# Designing a minibinder for a Planctomycetota plasmid stabilization protein

The surface covered by the binder is a face of β-strands with adjoining loops and the C-terminal tail, mixing aromatic, aliphatic and charged side chains. It belongs to a plasmid stabilization protein from Planctomycetota, possibly a single domain of it.

Target sequence: MTYTVVWKPAAEDELARMWTDAADRAAVTAAANDIDRLLGSSPHDQGESRSGAVRVMFLHPLGVFFHTEDEDRIVSVLRVWRVT

The starting binder was a helical protein of 70 residues: MEELFAALEQAAEYFVDDPELDELFQRQIEMLMELAEEYDDFTEEDIIDLFNYLVEYFEYLEKLEKEKNQ

This is the structural model for those sequences.
């Protein structure tokens, strides 16, 4: 079972800017790919989940806010930032 | 909800001492509050839980930075 992962324009822009400025571009790319893969396969196993539609996940050097819509099997990456 | 946001913004000034990490932490708190206003299904409990999770993570990062610089 997989979810479709959608990166919102704000998140794509944030990722592109941090990638452009990063000394560790390979790490940024790998983390973004791992986040995409993990959210596509098991989004409910990622991050802190209490009851809200939006959750937070950290995968060094990145953090993301994401939203899961189970009925449509969609995970939306809303914002991304660099935690280190 | 407005009282909660004001309290969290004021409290956030005191959790992270490193200037670079503090800047990132403040941006994450701002993002959390923007998302909570955009999405109607955040409760005050959800906001507090996410805030505390961010605090714990940034305090951990700050500890790691101090160990690397020693």

Every structure and outcome here came from computational prediction, and nothing was measured in a laboratory. Each trial altered the running best and was compared with it. All changes are in the binder, and target residues are identified as such.

## The connecting loop and the strand face

Trial 1 made Y39V, in the loop between helices 2 and 3. The starting design had no reliable placement on the target, so the tyrosine had no assignable contacts. Predicted affinity increased, and the change was kept. V39 packed on target V54, where a compact side chain may have fitted more easily than a ring.

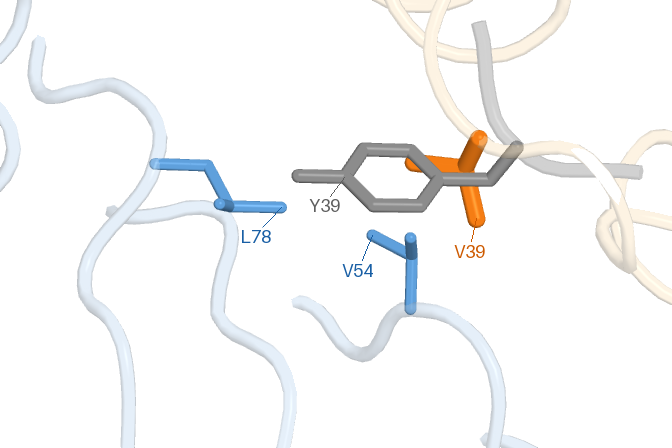
Y39V near target V54 and L78, with the old side chain gray, the new one orange and target residues blue. Only one of the repeated predictions is pictured each time, with dashes for its possible hydrogen bonds; the text counts only contacts that most of the models share.

Trial 2 combined L35Y+L54Y. L35, in helix 2, had rested on target F65, L78 and R79, while L54, in helix 3, grazed target V56, F58 and F65. The pair was predicted to destabilize the complex severely, leaving no credible pose. Either tyrosine could have crowded the strand face.

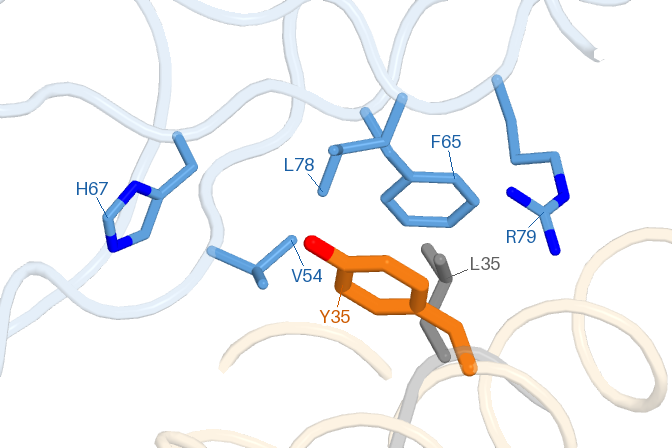
L35Y laid onto the earlier pose, near target F65, L78 and R79.

In trial 3, D49L removed a helix 3 aspartate that formed a salt bridge with target R50. Predicted affinity decreased, and the binder's placement became uncertain. Leucine cannot pair with arginine, which probably explains the loss.

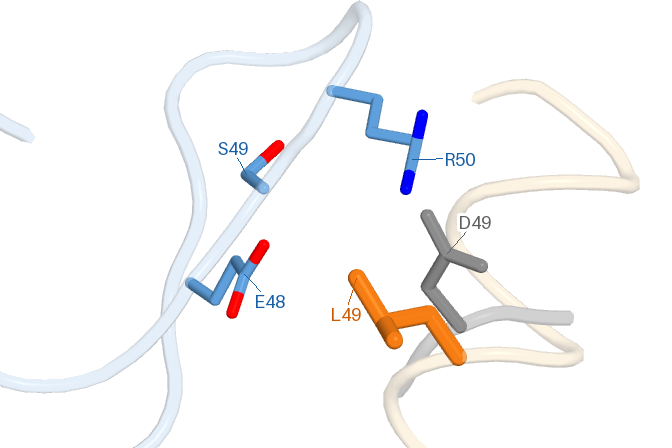
D49L beside target E48, S49 and R50.

Trial 4 tested L35R alone, replacing the leucine against target F65, L78 and R79. Predicted affinity fell sharply, and no dependable pose remained. Arginine would have put a positive charge on a hydrophobic patch and beside target R79, both likely penalties.

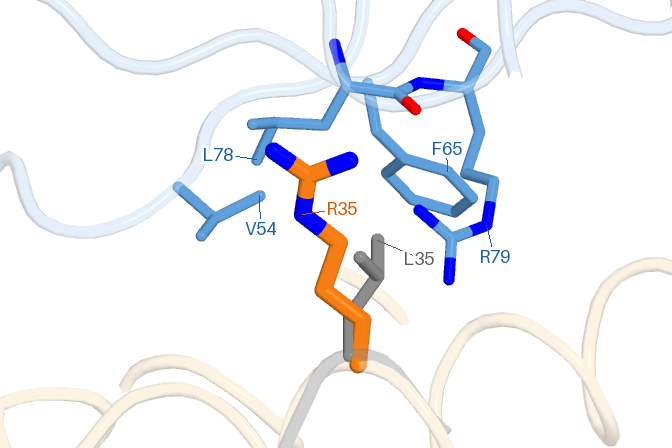
L35R laid onto the earlier pose, near target F65, L78 and R79.

## Acidic and polar positions on helices 2 and 3

Trial 5 paired E38A+E45K. E38 had a salt bridge with target R79, and E45 had no lasting target contact. The complex was predicted to be much less stable, with no clear pose. Losing the bridge and adding positive charge near target arginines could both have contributed.

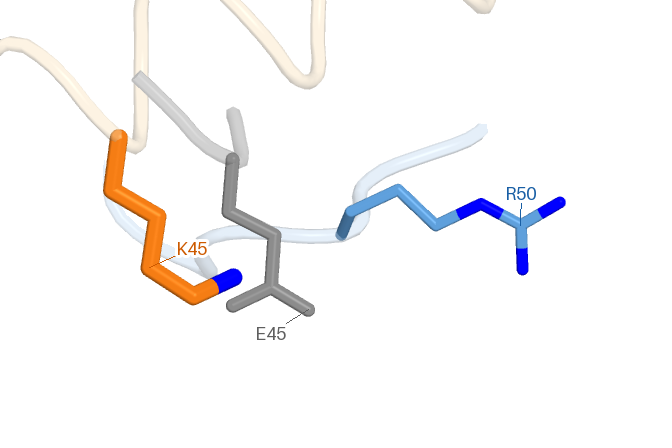
E45K with target R50.

Trial 6 made Q28N+D46F. Q28 had hydrogen-bonded to and packed on target W81, while D46 brushed target loop residues S51 and A53. A large decrease in predicted affinity followed, and the binder could not be placed reliably. Asparagine may have suited the tryptophan poorly, or phenylalanine may have been too bulky for the loop.

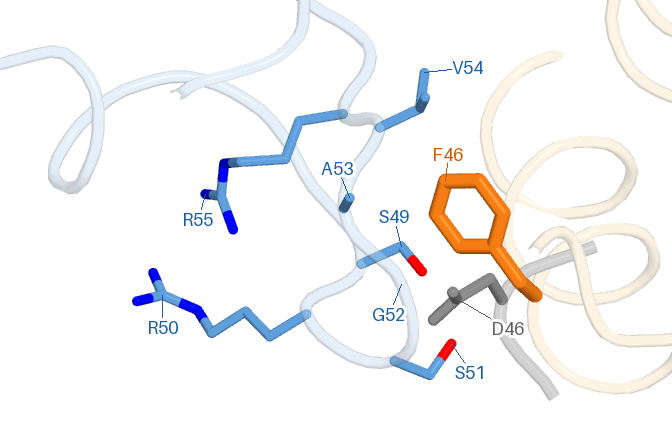
D46F beside the target segment from S49 to R55.

## Helix 2 along the last strand and tail

Trial 7 introduced L24Q+L54M. L24 had packed on target V83, and L54 only skimmed target V56, F58 and F65. Together they were predicted to stabilize the complex, and both were carried forward. Q24 still packed on target V83 and added a hydrogen bond to its backbone, while M54 settled onto target F65. An amide can satisfy exposed backbone and a flexible methionine can adapt to a ring, so either might have helped.

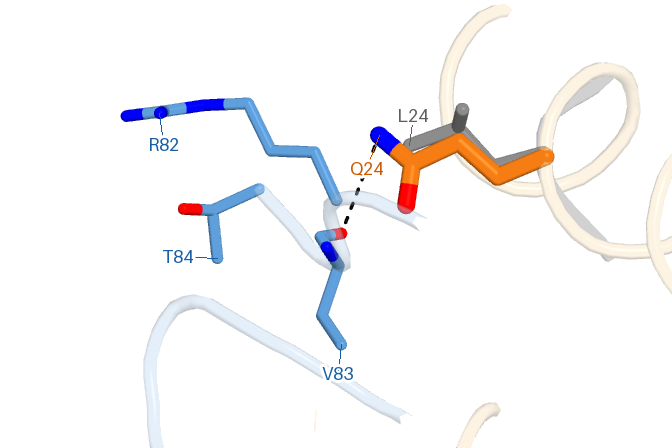
L24Q beside target R82, V83 and T84.

In trial 8, Q28A shortened a glutamine that by then only packed on target W81. Predicted affinity rose, making this the running best. A28 kept that contact, while binder Q24 gained packing on target R82, a hydrogen bond to the backbone of target T84 and a backbone hydrogen bond with target W81. The small methyl group probably let helix 2 seat more snugly.

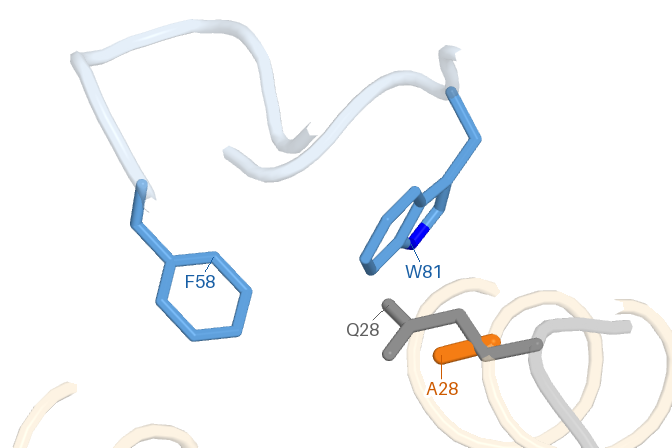
Q28A with target F58 and W81.

Trial 9 combined M31L+F42I. M31 had lain against target F65, R79 and W81, and the loop residue F42 against target V54. The pair was predicted to stabilize the complex and was retained. Both new residues touched the same partners as before, so the contacts did not explain the gain, though a better fit of branched side chains was plausible.

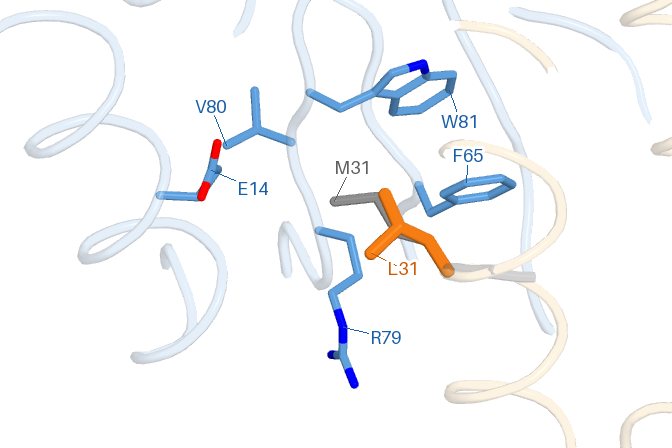
M31L among target F65, R79, V80 and W81.

Trial 10 made L21R+Y53R. L21 had lightly touched target T84, whereas Y53, in helix 3, spread across target G47, E48, V56 and F58. Predicted affinity dropped. R21 found no stable partner, R53 packed on target E48 and S49, and binder M54 and F58 lost their contacts with target V56 and F58, respectively. Removing the ring may have loosened helix 3, although its effect was not isolated.

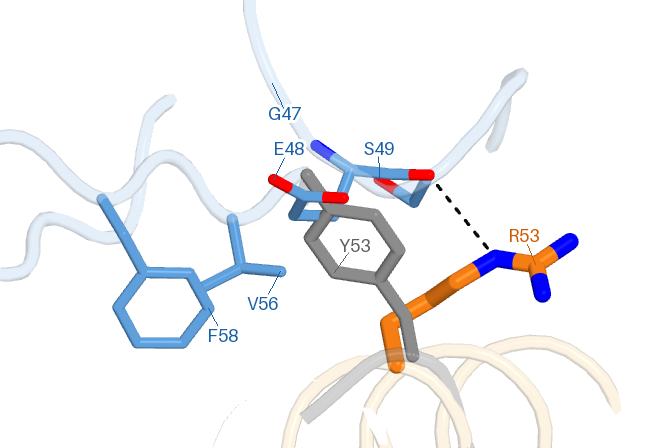
Y53R near target G47, E48, S49, V56 and F58.

Trial 11, E34V, replaced another glutamate bridged to target R79. It was predicted to destabilize the complex strongly. V34 scarcely reached the arginine, and binder Q24 lost contacts with target W81, R82 and V83. New hydrogen bonds from binder D46 and D49 to target S51, and packing of M54 on target W81, did not compensate. The salt bridge probably helped hold helix 2 in position.

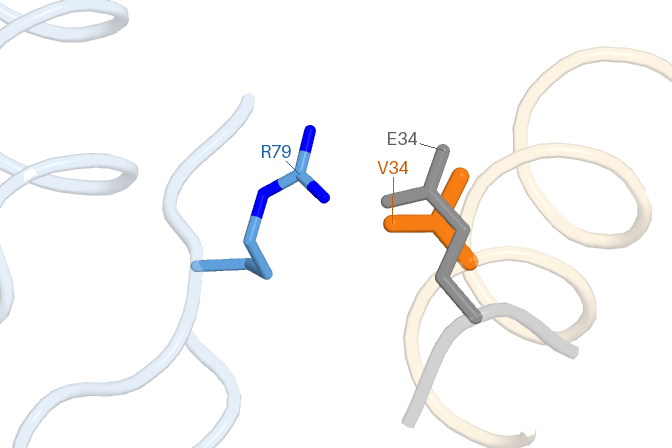
E34V opposite target R79.

Trial 12 made Q24V+L31M+L32K+F58L. Q24 had engaged target W81 through T84, L31 had packed on target F65, R79 and W81, L32 on target F65, and binder F58 on target F58 and V83. Predicted affinity decreased steeply, and no trustworthy pose emerged. Valine cannot make side-chain hydrogen bonds and lysine brought charge to a hydrophobic contact, but no single change could be blamed.

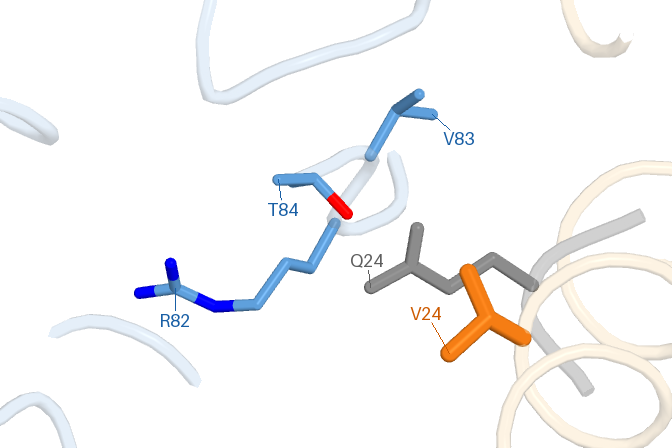
Q24V laid onto the earlier pose, beside target R82, V83 and T84.

## The interface rim, helix 1 and the helix contacts

Trial 13 combined R27Q+M33Q+D46I+L61Q. R27 had packed on target W81, and M33 had no consistent partner. D46 had grazed target S51, G52 and A53, and L61 target V83. Predicted affinity increased, and all four changes entered the running best. Q27 stayed on target W81, I46 packed on target S51, Q61 brushed target T84 and Q33 remained free, while binder V39 left target V54. Closer loop packing or less positive charge near target arginines could account for the gain.

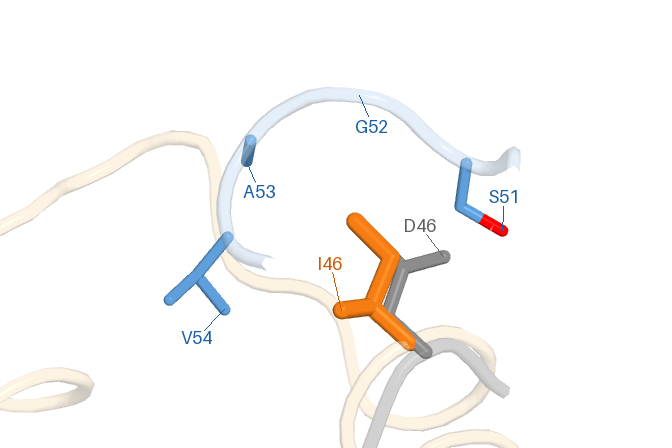
D46I beside target S51, G52, A53 and V54.

Trial 14 tried Y14Q, at a helix 1 position with no regular target contact. The complex was predicted to be greatly destabilized. Q14 also stayed clear of the target, but binder Q24 lost interactions with target W81, V83 and T84, while E34 and M54 gained packing on target R79 and W81, respectively. The effect appeared indirect, and its cause was unclear.

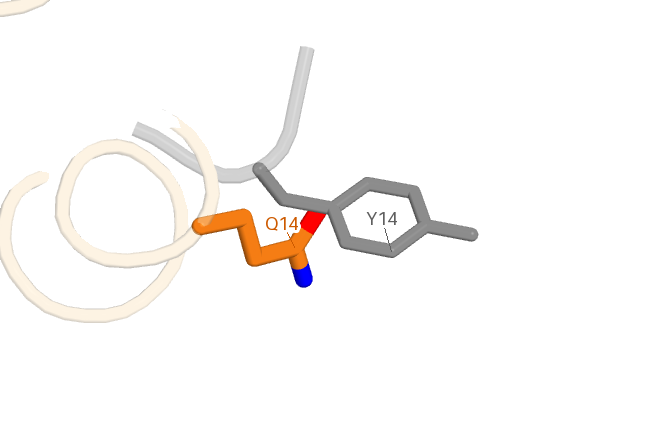
Y14Q, with no target residue close enough to draw.

Trial 15 made A28E+L32A+L35N+Y53H. A28 had touched target W81, L32 target F65, L35 target F65, L78 and R79, and Y53 target G47, E48, V56 and F58. Predicted affinity plunged, and the pose was no longer defined. Shrinking or polarizing so many packing residues together probably dismantled the hydrophobic center of the interface.

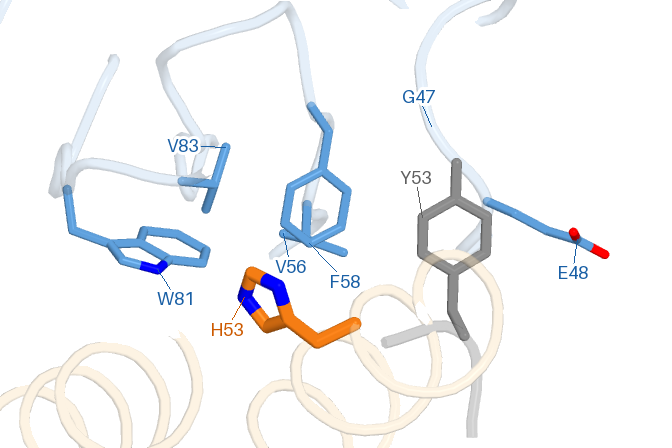
Y53H laid onto the earlier pose, near target G47, E48, V56 and F58.

Trial 16 combined Y14E+L21Y+Q27E+E59I. Y14 and E59 had no persistent target contacts, L21 skimmed target T84, and Q27 packed on target W81. Predicted affinity was essentially unchanged, and the running best stood. Y21 packed on target T84, E27 remained on target W81, and the other two stayed free. Binder E38 lost its bridge to target R79, and Y57 its packing on target V83. Gains and losses may have cancelled, and the result showed that Y14 was replaceable in this combination.

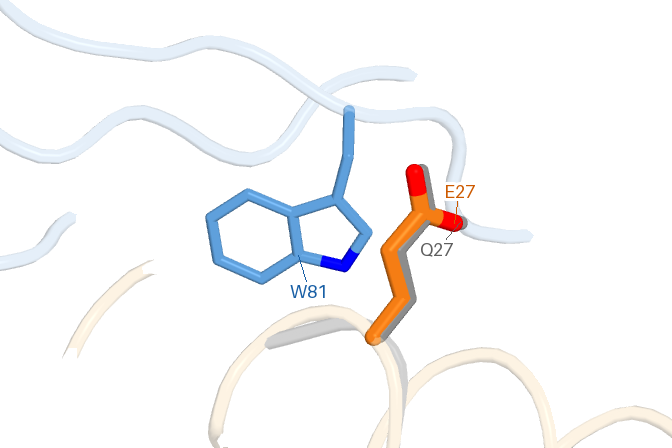
Q27E against target W81.

In trial 17, F15N replaced another helix 1 aromatic that did not steadily touch the target. Predicted affinity decreased markedly. N15 made no lasting contact either. Binder I46 gained packing on target G52, but Q24 lost packing on target T84, E38 its bridge to target R79, and Y57 its contact with target V83. F15 may have supported the binder's own fold and thereby positioned the interface helices.

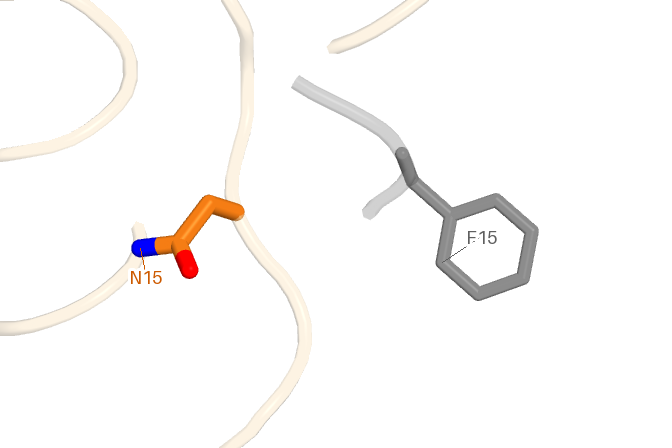
F15N, with the old binder laid onto the new pose and no target residue close enough to draw.

Trial 18, L50N, altered a helix 3 leucine lying on target V54, R55 and V56. The complex was predicted to be about as stable as before, and the change was not adopted. N50 hydrogen-bonded to the backbone of target V54 and V56 and still packed on the latter, while binder Q27 and M54 lost packing on target W81 and F65, respectively. Bonds to the strand apparently offset the lost packing.

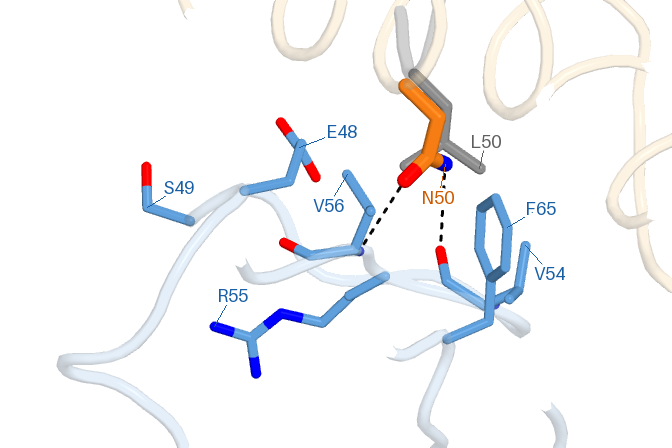
L50N near target V54, R55, V56 and F65.

## The whole interface

The best design came from trial 13 and carried L24Q+R27Q+Q28A+M31L+M33Q+Y39V+F42I+D46I+L54M+L61Q. Its modelled interface was confident, and its predicted affinity was far above that of the start.

Final sequence: MEELFAALEQAAEYFVDDPELDEQFQQAIELLQELAEEVDDITEEIIIDLFNYMVEYFEYQEKLEKEKNQ

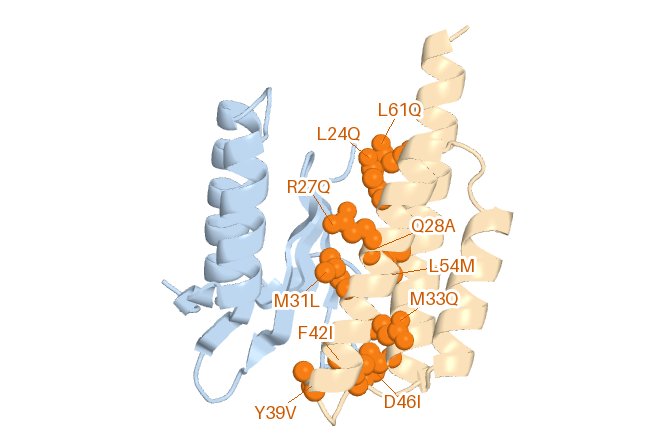
The final complex, with the target pale blue, the binder pale orange and side chains that differ from the start as orange spheres.

The predictions favored a hydrophobic center, with binder L31, L32, L35 and M54 around target F65, and a small A28 against target W81. Binder Y53, Y57 and F58 covered target F58 and its surroundings, while aliphatic I42 and I46 met target V54 and S51. Around that center, they favored glutamates at binder positions 34 and 38 facing target R79, and Q24 hydrogen-bonding to the target's tail. Binder position 50 accepted either leucine packing or asparagine hydrogen bonds.

The predictions argued against arginine at binder position 35 and against hydrophobic replacements for E34 or D49. Polar or bulky substitutions in the center also fared poorly, though mostly in combination. Finally, they favored keeping binder F15 and treating Y14 with caution, even though neither steadily touched the target.